Designing a minibinder for a DUF1249 protein

A lone phenylalanine stands out among the lysines and tyrosines of this binding site. It belongs to our target, a DUF1249 domain-containing protein from a marine sediment metagenome.

Target sequence: MIYETNYKKIMNLIPDLASFKIEDNRRSHLGGGYLDLCIDMVEITENHIMFALSQYYDNGNRDVDMIIKVYPSSKMAEVMAFQGVGHSPFQQVYFENEEGQKMVRSKLKKELNSYLRTWLMILKKQGHTLKEKAI

The starting minibinder, 73 residues long: MKYTIEAEEINDDGEEELEVVAVDENGNRYYVDEADLADAFKVGVWDDEDDDTIVNYDEVVGRTVDLPAELLR

A model of the two together, with the target as the first chain:
Amino acid sequence: MIYETNYKKIMNLIPDLASFKIEDNRRSHLGGGYLDLCIDMVEITENHIMFALSQYYDNGNRDVDMIIKVYPSSKMAEVMAFQGVGHSPFQQVYFENEEGQKMVRSKLKKELNSYLRTWLMILKKQGHTLKEKAI
Amino acid sequence: MKYTIEAEEINDDGEEELEVVAVDENGNRYYVDEADLADAFKVGVWDDEDDDTIVNYDEVVGRTVDLPAELLR
């Protein structure tokens, strides 16, 4: 299943994700024209870890930004939100209507989780890692 | 075959799961796309701006429906 596949790929990229604190961020810099990869924590609870995964050009301009929620007990991950380059609209998979009911954008959900799988594969092939380094 | 639609809980003690599931009469659990449930229940709202079907979980969770086996994962 794609959610379990994405979890496994995330844990390969960020093996110590469970040790992050809410203030933590990391950057992977390869040089050679590759975009920088950044992680920033959004929310950490006993049941999930939610973070932003983003890429930046050398000039500091953002390329993509994706909000990802990880469920360690179930070993699953899903995309919550996405924003592409430039002035692209911010897209949320889930939202609440005026009555507080949970709504899903069914096509967006499928498309963004498929995008994440491809993106994580590319990041690995490029040599990115967000593993903590001994410094 | 008939399935009851449930919101799947992340069961290391009661958190909500990331998806809904179809449960058969024997308690077997299958993943199903929300768009397919919207079609089966004839619910959901077309969003012209994003070319998407918006599904309200309250209109599908707790209901029973016949689904073709090819929709279940």

That phenylalanine is target F95, and binder I54 rests against it, on a strand that pairs with the target's backbone. All structures and binding outcomes here are computed, not measured. Each step mutates the reference, meaning the best design so far. Residues are the binder's unless marked as the target's.

1. I54D/V55P alters the pairing strand, where I54 lies against target F95, M103 and R105, and V55 bonds backbone to backbone with target V104. Does it sacrifice predicted binding strength? Result: Yes, predicted strength falls, and the reference stays. No reliable pose emerges. Aspartate probably suits the greasy patch poorly, and proline lacks the backbone NH used in strand pairing.

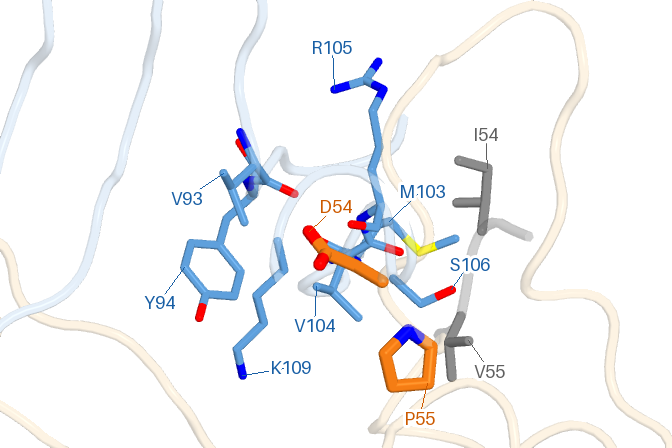
I54D/V55P overlaid on the earlier pose near target M103, V104 and R105, with old side chains gray, new ones orange and target residues blue. These views use one predicted model apiece and draw its polar contacts as dashes; a bond that most other predictions lack is treated as absent in the text.

2. E8L/E15Q replaces glutamates in the first strand and a loop, neither in steady contact with the target. Which is predicted to bind more strongly, variant or reference? Result: The variant, which becomes the reference. Q15 only grazes target K102, but E17 gains a hydrogen bond to target Y71 and D50 a salt bridge to target R105, so the benefit may be indirect.

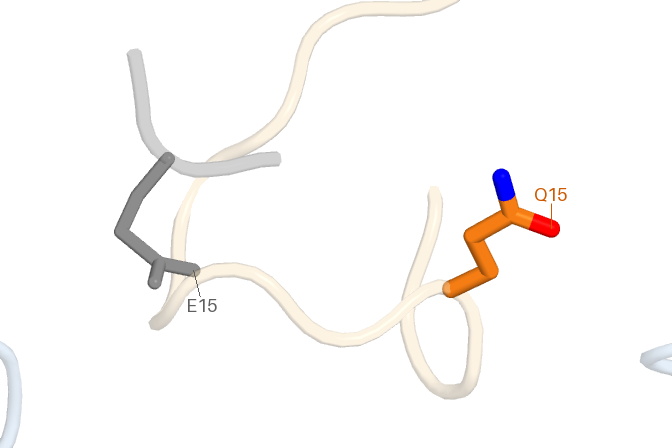
E15Q, with the old binder overlaid on the new pose and no target residue close enough to draw.

3. N11D/E34D changes a loop residue that brushes target N47 and a helix residue that touches target V104 and salt-bridges target K109. Is modelled binding gained or reduced? Result: Reduced, so both mutations are dropped. The binder's placement becomes uncertain. The shorter D34 may fail to reach the lysine, though N11D could contribute.

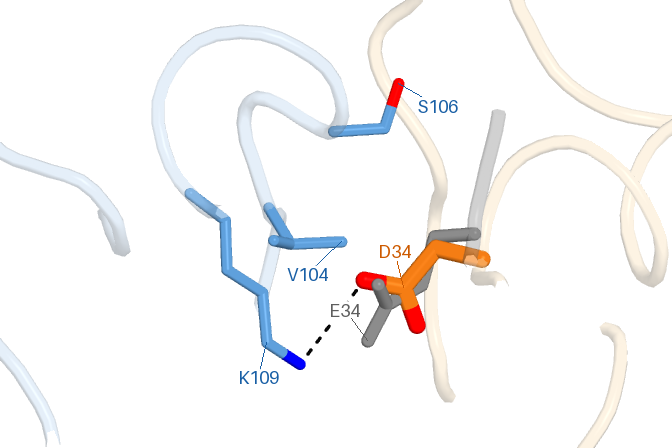
E34D beside target V104, S106 and K109.

4. E34K reverses the charge of that same partner of target K109. Does it cost binding strength in the model? Result: Yes, a great deal, and it is discarded. No dependable pose is found, plausibly because the two lysines repel each other.

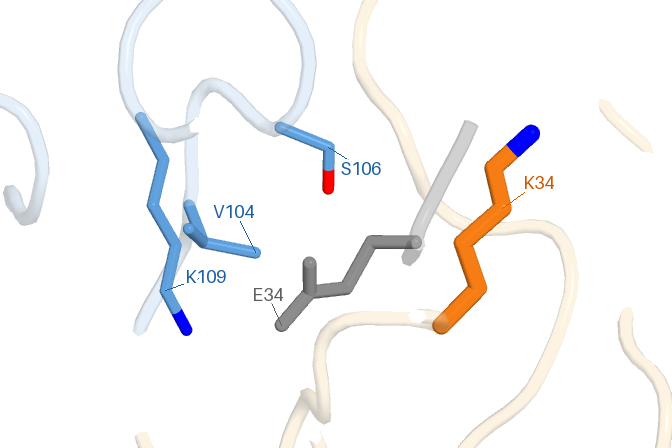
E34K beside target V104, S106 and K109.

5. L18I/E19D sits in the second strand, where L18 leans on target K102 and E19 skims target Y3, M76 and K109. How does it rank against the reference? Result: The variant is predicted to bind more strongly and is kept. I18 nestles among target Y3, Y71, M76 and E78, while D19 hydrogen-bonds to target Y3 and salt-bridges target K109. Together they seem to seat the strand better, though their shares cannot be separated.

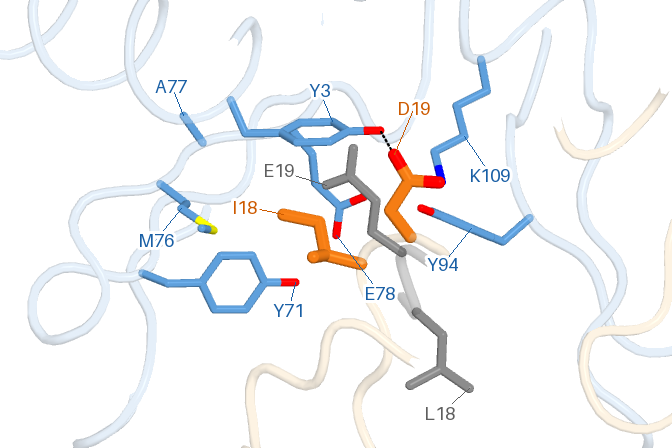
L18I/E19D near target Y3, Y71, M76 and K109, with the old binder overlaid on the new pose.

6. D12E/E16Q changes D12, a loop residue with no steady partner, and E16, which salt-bridges target K69 and touches target Y71. Does predicted binding rise or fall? Result: It falls, and the reference stands. Q16 loses those contacts, and E12 sits near the like-charged target E46. Either could hurt, even though E17 takes over the salt bridge.

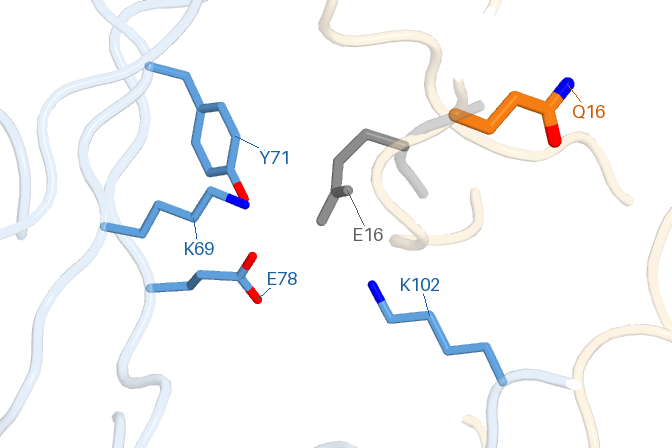
E16Q with target K69, Y71, E78 and K102.

7. N11D/R73E makes acids of N11, which brushes target N47, and the terminal R73, near the like-charged target K110. Is computed strength sacrificed? Result: Yes, and neither mutation is kept. D11 gains a salt bridge to target K69, but I18 and Y57 lose their hydrogen bonds to target K109, which may outweigh it.

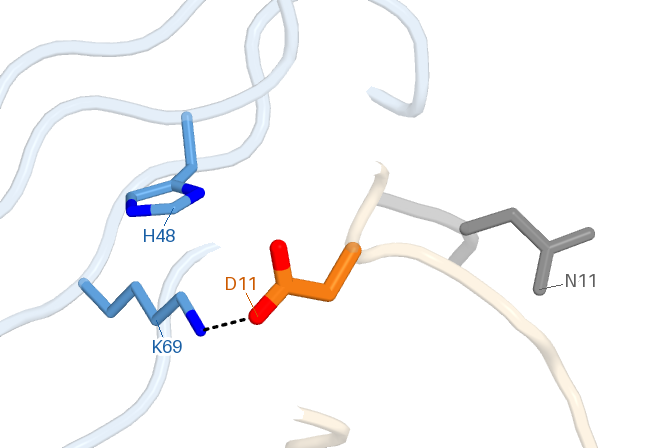
N11D with target H48 and K69.

8. I54Y puts an aromatic ring where isoleucine meets target F95, M103 and R105. Which binds more strongly in the model, variant or reference? Result: The variant, so Y54 carries forward. It lies against target F95 and R105, and D51 gains a salt bridge to target K107. A flat ring likely suits both the phenylalanine and the arginine's planar charged group.

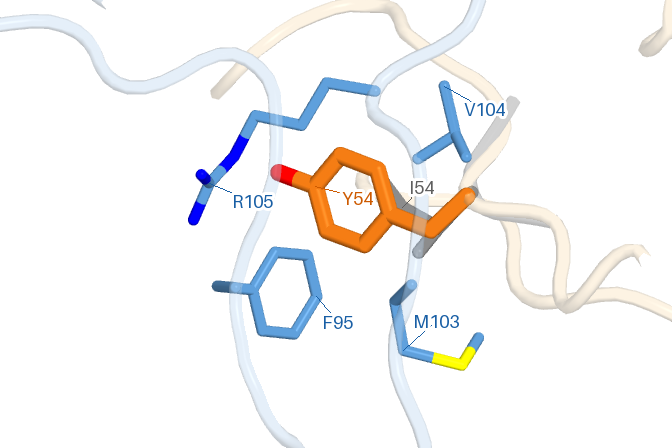
I54Y with target F95, M103 and R105.

9. E34L/D50E replaces the helix glutamate bridging to target K109 and lengthens a loop acid that now only skims target R105. Is predicted binding gained or reduced? Result: Gained, and both mutations stay. L34 rests on target V104, while E50 just reaches target K107. The salt bridge at 34 thus looks dispensable, perhaps because leucine offers nonpolar packing that aspartate and lysine cannot match.

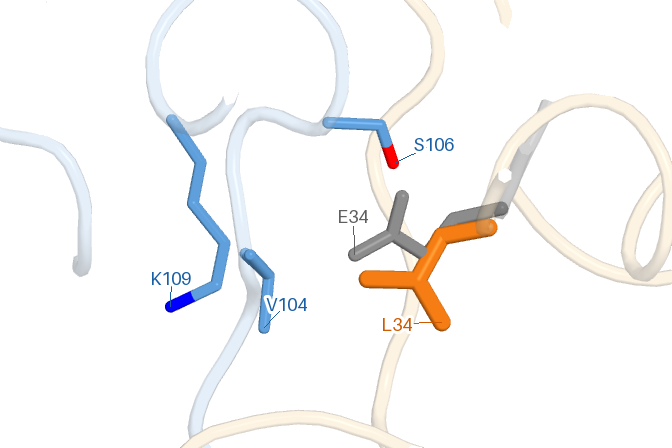
E34L beside target V104, S106 and K109.

10. D12K/D19E/Y54D/Y57W acts across the interface. D12 touches target N47, D19 target Y3 and K109, Y54 target F95 and R105, and Y57 target Y94, V104 and K109. Does the set sacrifice predicted strength? Result: Yes, heavily, and it is rejected. D54 loses target R105, W57 loses target Y94, and neither E19 nor W57 holds target K109. Aspartate at 54 is again a suspect, but no mutation is isolated.

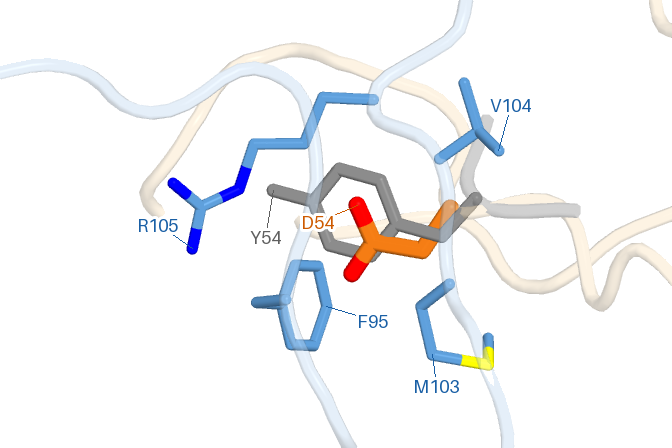
Y54D with target F95, M103 and R105.

11. I10V/D12S/Y31D/V60L changes I10, D12 and Y31, which touch target Y71, N47 and M1 respectively, plus V60, which has no steady partner. Which design ranks higher? Result: The variant is expected to bind more strongly and becomes the reference. V10, in the first strand, meets target Y71, S74 and M76, while the three loop mutations make little or no contact. A snugger fit for valine is one possible explanation.

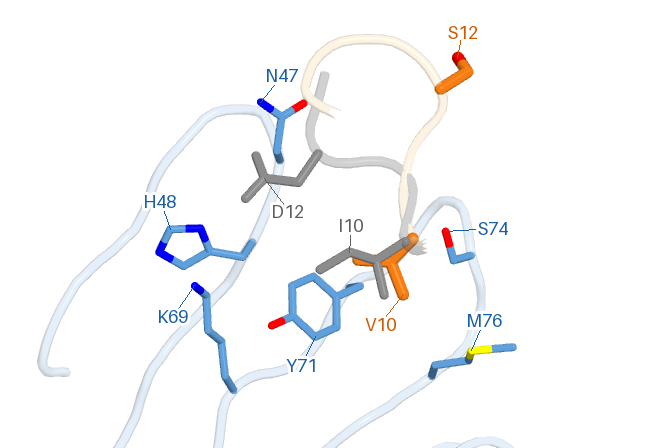
I10V/D12S with target N47, Y71, S74 and M76.

12. E9P/R73S alters a first-strand residue and the chain's end, neither now in steady contact with the target. Is computed binding gained or reduced? Result: Neither; it is about the same, and the reference stays. P9 grazes target S74 and M76, while V10 trades its packing on them for a backbone hydrogen bond to target S74. These shifts may cancel.

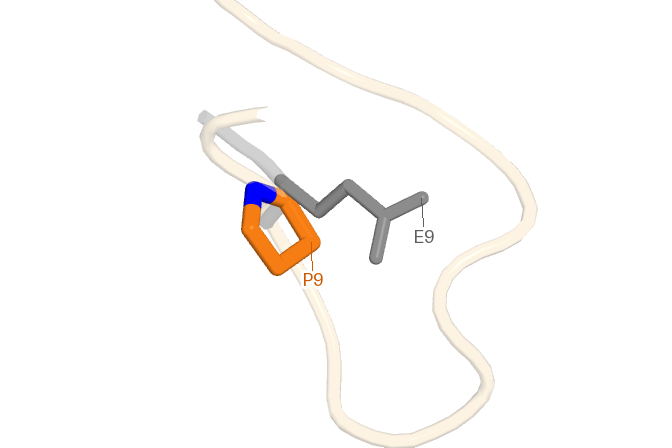
E9P, with no target residue close enough to draw.

13. V10L/I18N changes two strand residues that both press on target Y71 and M76, with I18 also reaching target Y3 and E78. Does it give up modelled strength? Result: Yes, by a wide margin, so it is dropped. N18 hydrogen-bonds to target Y71 but loses the isoleucine's packing, while L10 spreads onto target Y3 and E78. A polar amide probably suits this largely nonpolar patch poorly, though leucine may also crowd it.

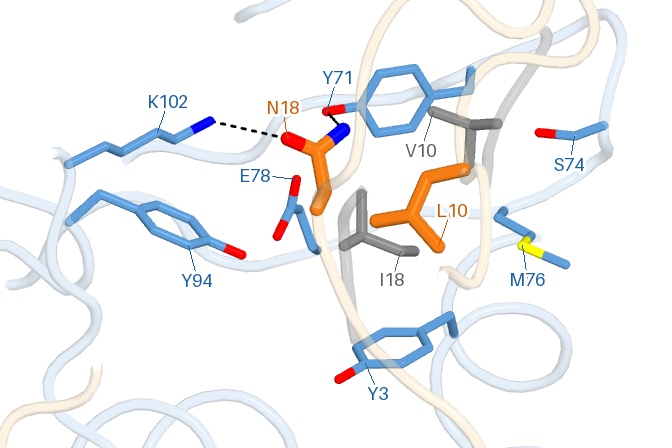
V10L/I18N with target Y3, Y71, M76 and E78.

14. L8K/I18L revisits I18 along with L8, which now lies against target M1, Y3 and M76. Which is predicted to bind more strongly? Result: The reference, by far, and it is retained. The variant has no trustworthy pose. Earlier designs docked with L18, so a charge among the target's methionines is the likelier culprit, though it is not tested alone.

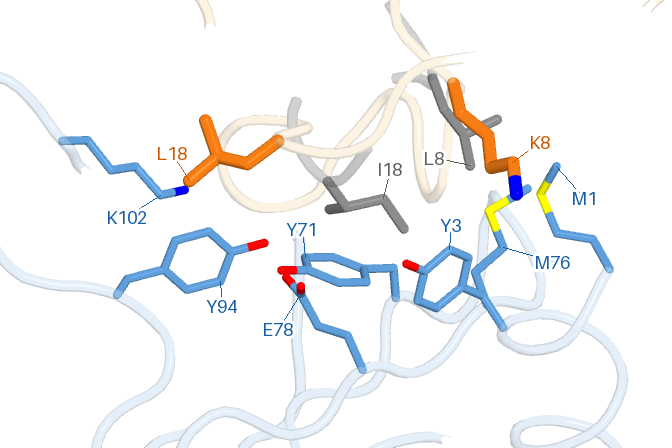
L8K/I18L overlaid on the earlier pose near target M1, Y3, Y71 and M76.

15. D48P puts proline at a loop position with no lasting target contact. Does predicted binding rise or fall? Result: Neither; it is essentially unchanged, and D48 stays. P48 finds no partner either, which likely explains the tolerance. D51 loses its salt bridge to target K107 at no evident cost.

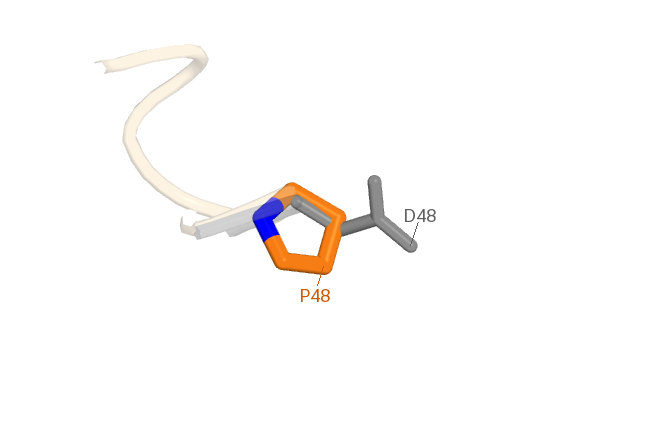
D48P, with no target residue near enough to show.

16. D19Y replaces the aspartate that hydrogen-bonds to target Y3 and rests against target K109. Does it sacrifice predicted strength? Result: Yes, severely, and it is rejected. Y19 settles on target Y3 and M76, the binder shifts, and L8 loses target M1, Y3 and M76. The bulky ring appears to displace L8 from its patch.

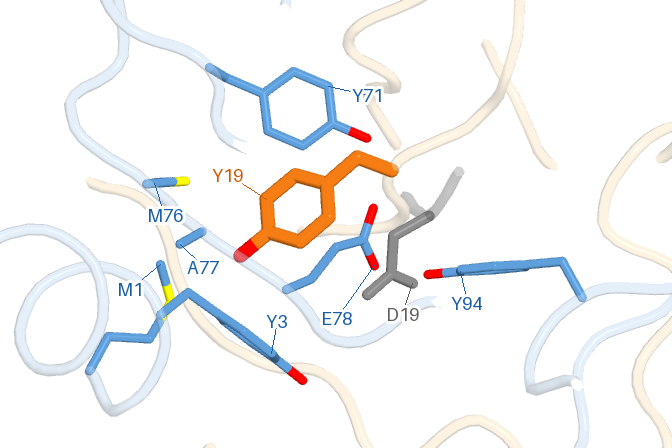
D19Y near target M1, Y3 and M76, with the old binder overlaid on the new pose.

The best design is the one from step 11, predicted to bind far more strongly than the start. It carries E8L/I10V/D12S/E15Q/L18I/E19D/Y31D/E34L/D50E/I54Y/V60L.

Final sequence: MKYTIEALEVNSDGQEEIDVVAVDENGNRYDVDLADLADAFKVGVWDDEEDDTYVNYDELVGRTVDLPAELLR

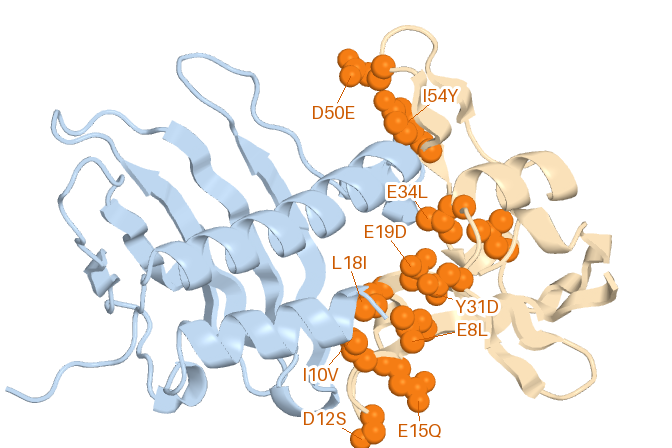
The final complex, with the target pale blue, the binder pale orange and side chains that differ from the start as orange spheres.

What does this target want? The predictions favor a binder that holds two areas. At one, T53 and V55 pair with the backbone of target S106 and V104, D52 hydrogen-bonds to the backbone of target S106 through L108, and an aromatic residue at 54 covers target F95 and R105. Nearby, the best design has leucine at 34 against target V104 and tyrosine at 57 bonding to target Y94 and K109.

At the other, around target Y3, Y71 and M76, the predictions favor nonpolar side chains: leucine at 8, valine at 10 and isoleucine at 18. These are flanked by a small acid at 19 for target Y3 and glutamate at 16 for target K69 and K102. Most of these preferences rest on grouped mutations.

The clearest things to avoid are lysine at 34 and a bulky ring at 19, each predicted to be very costly alone. Grouped mutations also caution against lysine at 8, a polar residue at 18, aspartate at 54 and proline in the pairing strand. Although the site is rich in lysines, a new salt bridge does not guarantee better predicted binding.